An arginine projects from a helix of bacterial Cas2, beside a hydrophobic patch and the edge of a beta strand, and this is the site we are looking at. Our target, the CRISPR-associated endoribonuclease Cas2, faces a minibinder of 87 residues. Every structure and binding outcome here is predicted by computation rather than measured.

Here is the target: MRFSYLVCYDICDDKRLRKVFQTMRGYGDHLQFSIFECQLTGRDLARCRADLAAIINHKEDQVLFVNLGPAEGRGDRVITALGKPYTAVDSPCIIV

And here is the starting binder: MEVRLERRRDANGEPIYVLEMRTDDGRELNLAAEILNIGGDSSSDLITFLRMLRAVVEEVIARRFGLTSEELREILRVIDEEIARLQ

Co-folded model of the target and the binder:
């Protein structure tokens, strides 16, 4: 099952920042500065966390992962922004 | 309108914040947030976590889910209250 995530990071070193950015391009779409939107399975998330953990400085860098709910389809009702389940046809970019 | 912010732990004992909003007209928002590089539950660590969450809500989530000004204000207020409690 695939979930939408926002991944937001605060990296204190320019070299590590570039590495994190390049890594995140493999996982999702860049929204702005240090924020990506990703569609991740549990396995994808675990891999992403491990890749970033190998780059960041654990004393001064932080990465926030926000689960926004199922990426497609009616899920477990975890995310219903307007009282409706999310589906691919509910995307604002879908033309019927 | 009801807004809740709750701290939980994942299977490894790491902190998770769950944010829930429900309005009288049936709008709902449910988020779960976790942070890489926070191994403890010190107040300083949790405040850092909450400040990052607050920024993402204000900069991205509000637009992504079309939050009204009142909805955003209430969500930010609940996050700010938790930060204040930890200080």
């Amino acid at each position: 099952m695939r979930f939408s995530y926002l991944v937001c990071y605060d990296i204190c070193d320019d070299k590590r920042l570039r590495k994190v950015f390049q890594t995140m391009r493999g996982y999702g779409d860049h929204l702005q500065f240090s924020i990506f939107e990703c569609q991740l399975t549990g396995r994808d998330l675990a891999r992403c966390r491990a890749d970033l953990a190998a780059i960041i400085n654990h004393k001064e860098d932080q990465v926030l992962f926000v689960n926004l709910g199922p990426a497609e389809g009616r899920g477990d009702r975890v995310i219903t922004a307007l009282g409706k389940p999310y589906t691919a046809v509910d995307s604002p970019c879908i033309i019927v | 309108m009801e807004v809740r912010l709750e701290r939980r732990r994942d299977a490894n004992g790491e902190p998770i914040y769950v944010l829930e909003m429900r309005t009288d007209d049936g709008r709902e928002l449910n988020l779960a947030a976790e942070i890489l590089n926070i191994g403890g539950d010190s107040s300083s660590d949790l405040i850092t976590f909450l400040r990052m969450l607050r920024a993402v809500v204000e900069e991205v989530i509000a637009r992504r889910f079309g939050l009204t000004s009142e909805e955003l204000r209430e969500i930010l207020r609940v996050i700010d209250e938790e930060i204040a409690r930890l200080q």

The binder lays its third strand along the target's strand and rests its first helix on the target's sheet. I mark target residues as such, so all others are the binder's. Each design comes from the best so far, which we call the parent.

We begin with Leu53→Gly, Val56→Ala and Arg64→Glu, all in that helix. Leu53 grazes the sheet, Val56 rests on target Leu6, Cys8 and Leu64, and Arg64 forms a salt bridge with target Glu37. The variant is predicted to behave as a severely compromised binder. No reliable placement emerges, plausibly because hydrophobic bulk is lost and an acid now faces an acid.

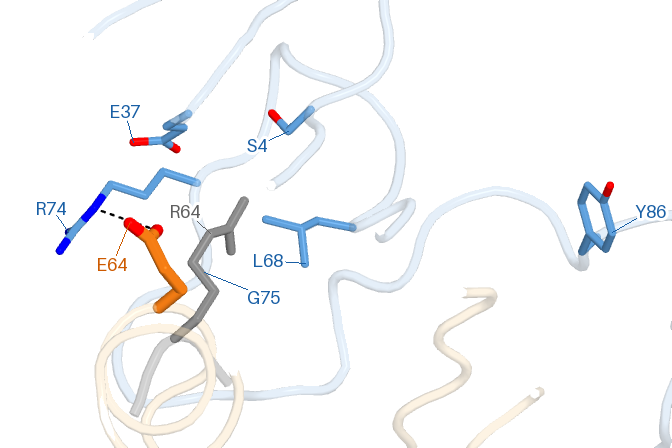
Arg64→Glu, with the old side chain gray, the new one orange, and target residues, including Glu37 and Arg74, blue. In every panel, a dashed line is a polar contact in that particular model; the text goes by what most predictions agree on, which may be fewer bonds.

Next come Gly26→Tyr, Val60→Arg and Phe65→Gln. Gly26 has no lasting contact, while in the helix Val60 meets target Leu6 and Ile35, and Phe65 meets target Leu68 and Ala81. Against the parent, these substitutions sharply lower predicted affinity. The complex is uncertain, but polar side chains probably suit those greasy surfaces poorly.

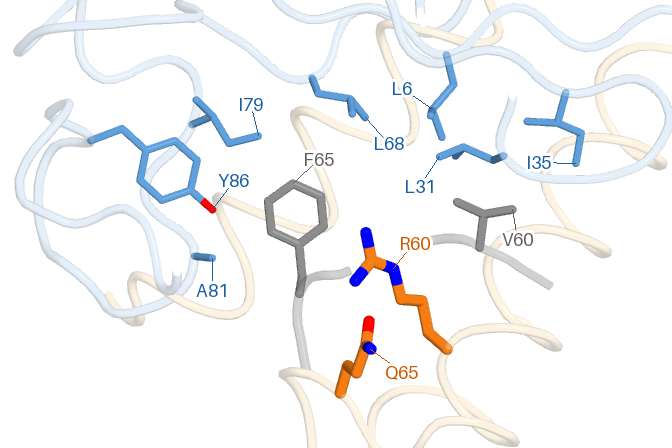
Phe65→Gln and Val60→Arg, laid onto the parent's pose near target Leu6, Ile35 and Leu68.

Now take Leu29→Ile, at a strand position without steady contact, and Leu53→Thr, where leucine brushes target Leu64 and Val66. The pair is expected to weaken binding greatly. The binder shifts, Thr53 brushes only target Leu64, and Ile61 leaves target Leu68. Threonine, polar and beta-branched, may be ill suited to this helical site.

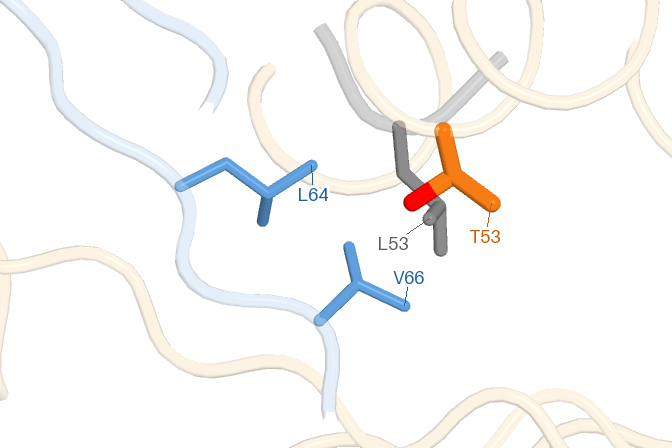
Leu53→Thr beside target Leu64 and Val66.

Consider Ala33→Ile, Asn37→Ser and Phe65→Asp. Ala33 skims the target's strand, loop residue Asn37 hydrogen-bonds to the backbone of target His58 and Asp61, and Phe65 covers target Leu68. This design is predicted to be less able to bind. In a shifted pose, Ile33 meets target Leu64 and Val66, Ser37 keeps the hydrogen bonds, and Asp65 pairs with target Arg74. Those gains may not repay the lost aromatic packing.

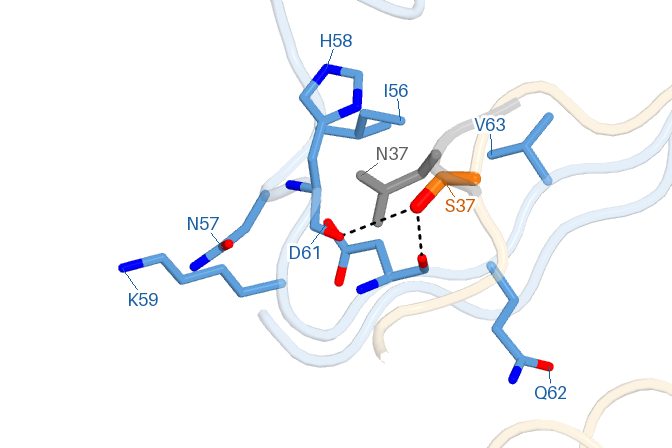
Asn37→Ser among target His58, Asp61 and Val63.

Ile35→Val shortens a strand residue lying against target Gln62 and Leu64, and Gly39→Lys changes a loop position with no partner. As modelled, this variant may well bind as tightly as the parent, which we keep. Val35 retains only target Leu64, apparently enough here, and Lys39 finds no partner.

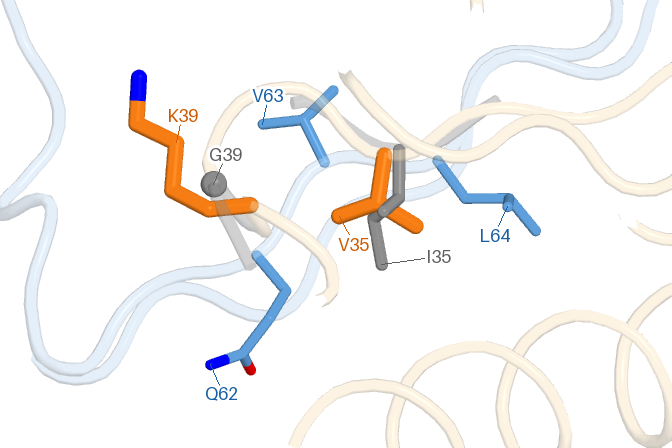
Ile35→Val and Gly39→Lys with target Gln62, Val63 and Leu64.

Leu31→Gly acts where the strand meets target Val66 and Leu68, and Asn37→Glu where the loop holds target His58 and Asp61. The prediction flags a steep fall in affinity. There is no dependable pose; glycine presumably gives up the packing, and glutamate cannot donate hydrogen bonds as asparagine does.

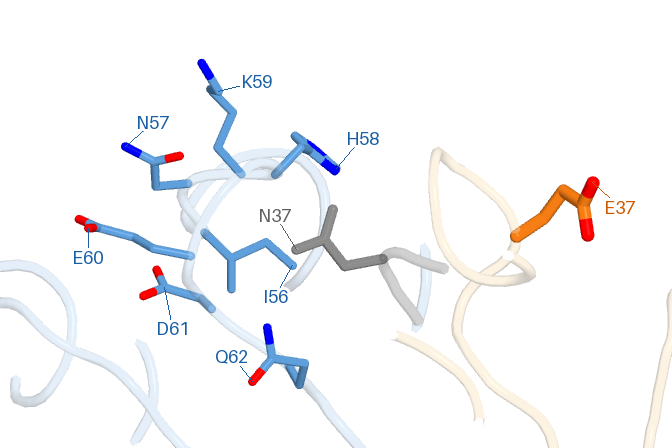
Asn37→Glu, laid onto the parent's pose near target His58 and Asp61.

We turn to Ala32→Leu, Glu34→Asp and Val60→Ile. The backbones of Ala32 and Glu34 pair with target Asn67 and Phe65, Glu34 also bridges to our arginine, target Arg49, and Val60 touches target Leu6 and Ile35. The variant is modelled as a poorer binder. The pairing and bridge survive, while Ile60 meets target Leu6, Leu31 and Gln32, so the contacts offer no clear cause.

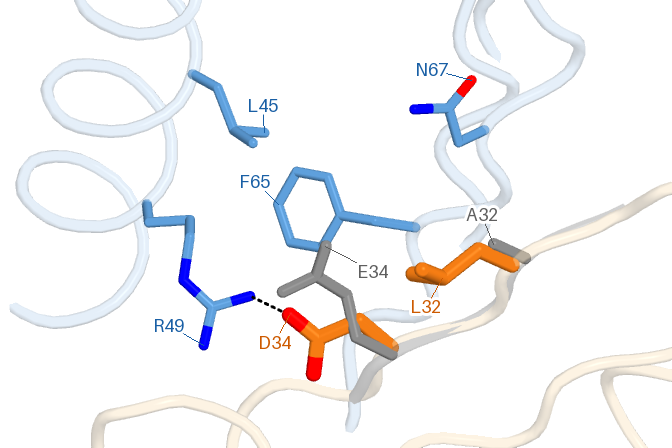
Glu34→Asp and Ala32→Leu near target Arg49, Phe65 and Asn67.

Pro15→Val in the second strand, with Asp25→Glu and Asp41→Glu in loops, changes residues that make no steady target contact. Relative to the parent, computed affinity drops. The new residues make none either, and although Leu36 loses target Ala53, the reason is unclear.

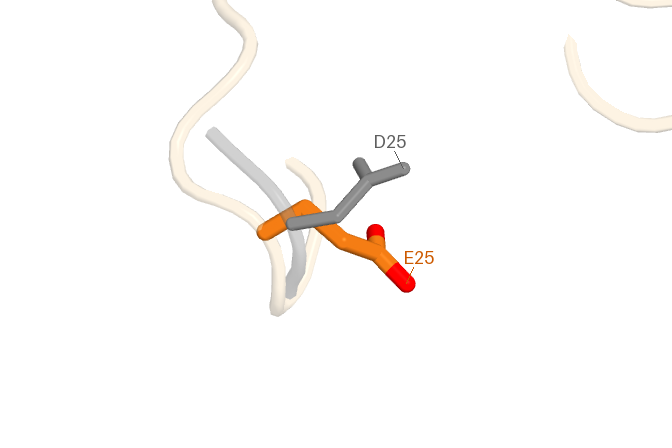
Asp25→Glu, with no target residue near enough to draw.

Now we have Glu28→Gln, Asn30→Leu and Met52→Glu. Glu28 grazes target Leu82, Asn30 hydrogen-bonds to target Val78, and Met52 reaches from the helix to target Cys8, Tyr9, Gln62 and Leu64. Binding is expected to be much weaker. The binder moves, both strand residues lose their old partners, and Glu52 lands near target Asp10, suggesting that repulsion replaces packing.

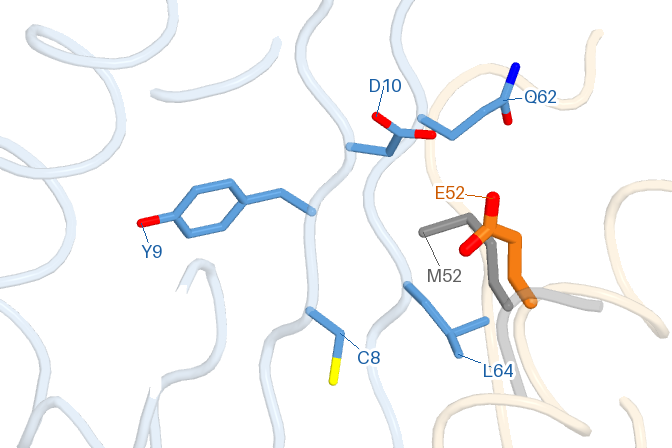
Met52→Glu among target Cys8, Asp10 and Leu64.

Asp25→Leu alters a loop residue without a partner, and Phe49→Leu a helix residue resting on target Leu64. These substitutions are predicted to leave the binder better able to bind. Leu49 still meets target Leu64 and Leu25 gains no partner, so the contacts do not explain the gain. Both carry forward into the new parent.

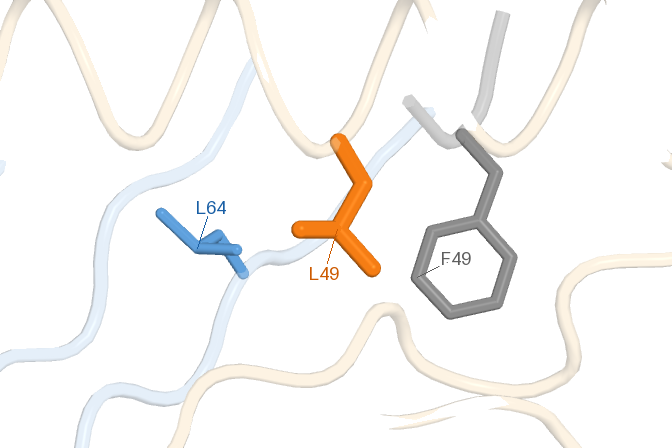
Phe49→Leu beside target Leu64.

In this parent we make Glu14→Arg and Phe65→Tyr, where Glu14 has no lasting contact and Phe65 lies on target Leu68. The variant is predicted to bind about as tightly, and the parent stays. The pose shifts, putting Arg14 near the like charge of target Arg49 and Tyr65 on target Leu82. A ring that can still pack seems tolerable here.

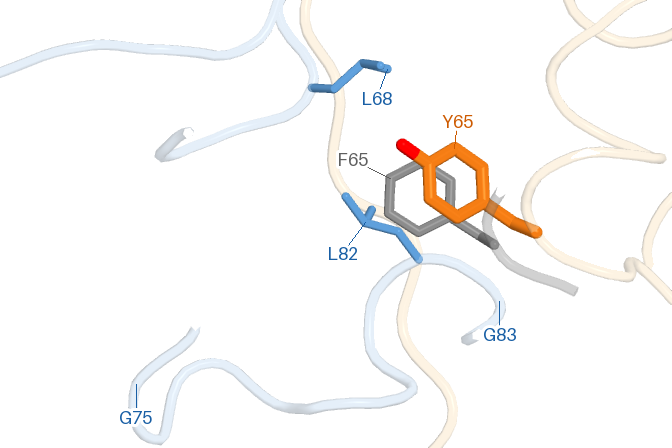
Phe65→Tyr near target Leu68 and Leu82.

Suppose Phe65→Tyr comes instead with Glu34→Met and Leu36→Tyr. Glu34 bridges to target Arg49, and loop residue Leu36 nestles among target Arg49, Leu52, Ala53, Ile56 and Val63. Predicted affinity comes out far down. The bridge disappears, the binder shifts, and Tyr36 packs only against target Arg49 and Phe65, perhaps too bulky for the leucine's pocket.

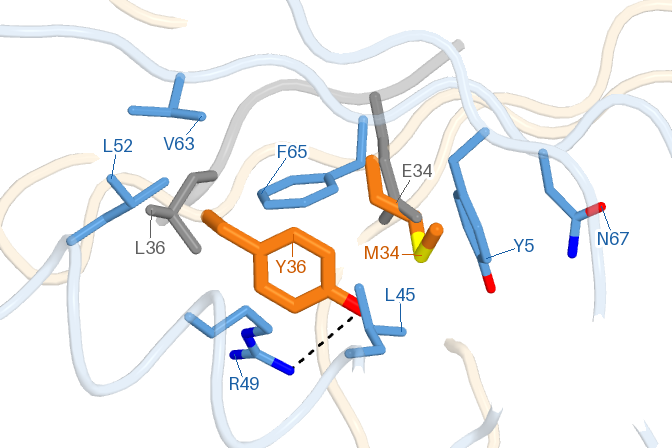
Leu36→Tyr and Glu34→Met with target Arg49, Leu52 and Phe65.

Along the third strand we try Ala33→Val, Glu34→Asp and Ile35→Tyr. Ala33 skims the target's strand, Glu34 pairs with target Arg49, and Ile35 covers target Gln62 and Leu64. In the model, this behaves as a badly compromised binder. Val33 gains packing and Asp34 keeps the bridge, but Tyr35 makes only glancing contacts and Leu49 leaves target Leu64. The rigid ring may fit poorly.

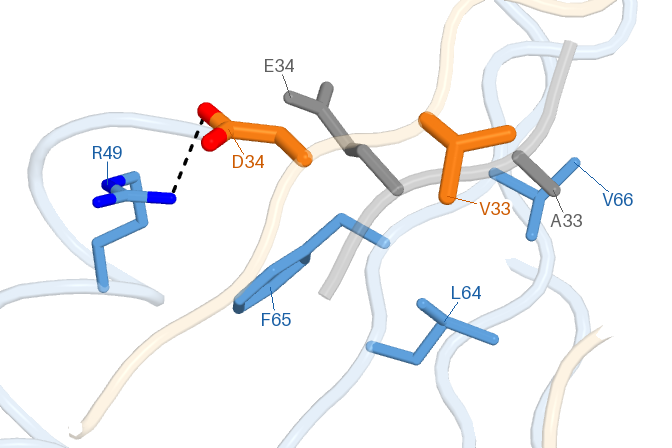
Glu34→Asp and Ala33→Val near target Arg49, Leu64 and Val66.

Val18→Pro changes a second-strand residue grazing target Leu82, and Ile38→Lys a loop residue without steady contact. With the parent as baseline, predicted affinity falls steeply. The binder cannot be placed reliably, possibly because proline, lacking a backbone amide hydrogen, disturbs the binder's own sheet.

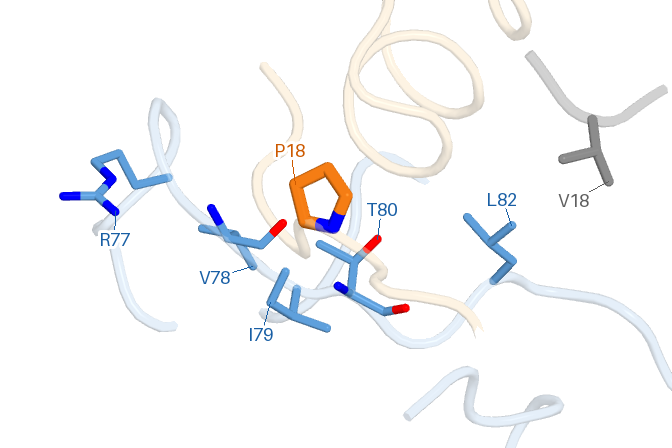
Val18→Pro, laid onto the parent's pose near target Val78 and Leu82.

Next are Asn30→Phe, Glu34→Asp and Leu36→Ala. In this parent Asn30 touches target Leu82, Glu34 holds target Arg49, and Leu36 fills its pocket. The set is expected to weaken binding considerably. In an altered pose Phe30 finds target Tyr86 and the bridge persists, but Ala36 merely brushes target Arg49, probably leaving the pocket empty.

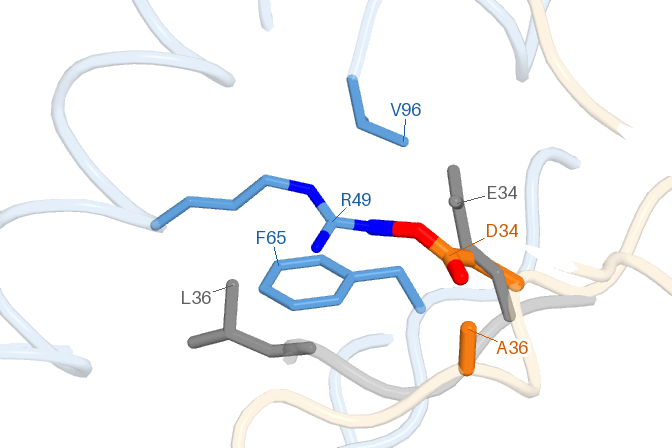
Leu36→Ala and Glu34→Asp near target Arg49 and Phe65, with the parent laid onto the new pose.

Another design combines Leu36→Ala in the pocket, Glu34→Leu at the bridge, and Glu20→Asp at a second-strand position with no partner. It is predicted to be far less able to bind. The binder shifts, Leu34 loses both bridge and backbone pairing, and Ala36 rests only on target Phe65. Losses at either position could be responsible.

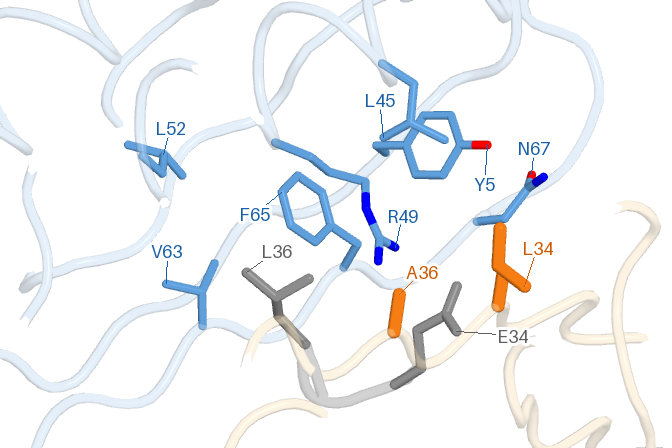
Leu36→Ala and Glu34→Leu with target Arg49, Val63 and Phe65.

Now consider Val18→Tyr, Ile35→Met and Leu53→Phe. Val18 grazes target Leu82, Ile35 lies on target Gln62 and Leu64, and Leu53 just reaches target Leu64 and Val66. This variant is predicted to bind more tightly than the parent. The pose shifts: Met35 adds target Val63, Phe53 settles on target Val66 as Leu31 leaves it, and Tyr18 has no steady contact. Fuller packing is a plausible reason, though no substitution can be credited alone. All three carry forward.

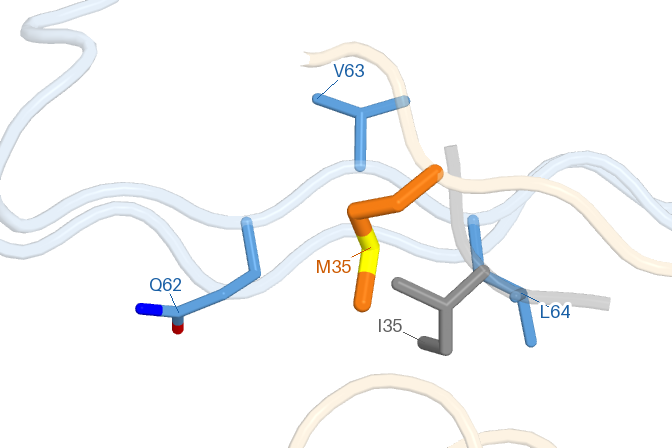
Ile35→Met beside target Gln62, Val63 and Leu64.

From there we make Met35→Pro, Ile38→Lys and Phe53→Leu. Met35 spans target Gln62 to Leu64, Ile38 has no partner, and Phe53 covers target Val66. The prediction flags a large loss of affinity. The binder moves, Pro35 trades its packing for a backbone hydrogen bond to target Arg49, and Lys38 and Leu53 make only light contact. Thinner packing on the sheet likely contributes.

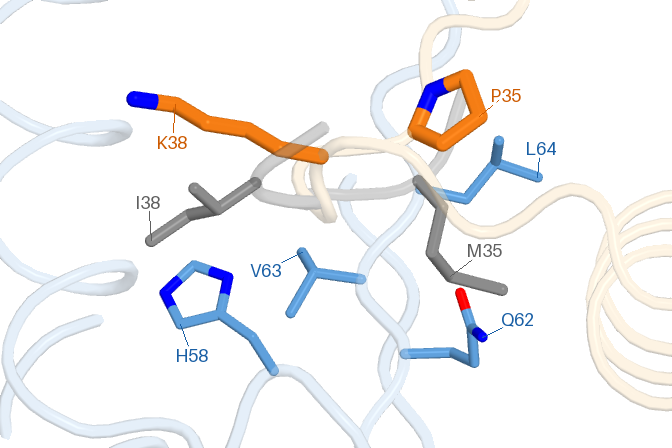
Met35→Pro and Ile38→Lys near target His58, Gln62 and Leu64.

Take Ala33→Leu, Leu36→Asp and Val56→Ala. Ala33 skims the target's strand, Leu36 occupies the pocket, and Val56 touches target Cys8. The variant is predicted to be a much poorer binder. In a shifted pose Leu33 meets target Leu64 and Asp36 bridges to target Arg49, but the pocket is vacated and Met35 and Ala56 lose packing. A new salt bridge apparently cannot make up for those hydrophobic contacts.

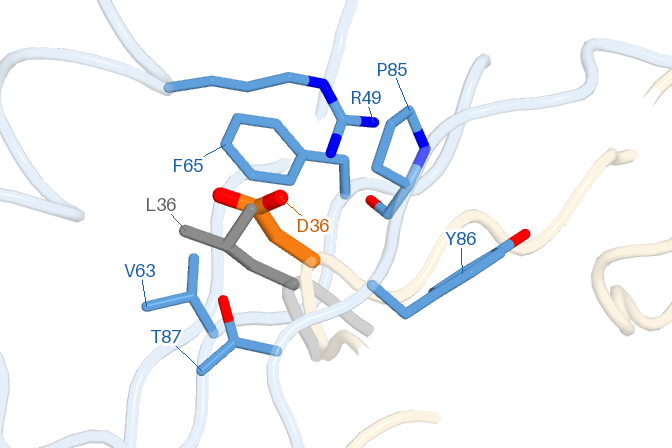
Leu36→Asp near target Arg49, Val63 and Phe65, with the parent laid onto the new pose.

Our best design therefore carries Val18→Tyr, Asp25→Leu, Ile35→Met, Phe49→Leu and Leu53→Phe. It is predicted to bind far better than the start, with a confidently modelled interface.

Here is its sequence: MEVRLERRRDANGEPIYYLEMRTDLGRELNLAAEMLNIGGDSSSDLITLLRMFRAVVEEVIARRFGLTSEELREILRVIDEEIARLQ

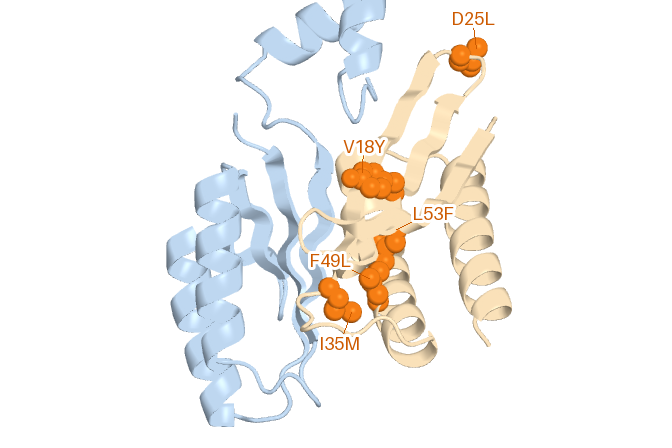
The whole final complex, with the target pale blue, the binder pale orange, and side chains that differ from the start as orange spheres.

So what does this target want? The predictions favor a binder that pairs its backbone with the target's strand through positions 32, 34 and 36, offers Glu34 to target Arg49, and puts Leu36 in the pocket beside it. Across the target's sheet they favor hydrophobic cover from Leu31, Met35, Leu49, Met52, Phe53, Val56, Val60, Ile61 and an aromatic ring at 65, with Arg64 facing target Glu37.

Because the substitutions come in groups, the warnings are inferences. The predictions disfavor designs with alanine, tyrosine or aspartate at 36, a replacement for Glu34 (even aspartate), proline at strand positions 18 or 35, or tiny or polar side chains on the hydrophobic face, even where a charge there gains a salt bridge.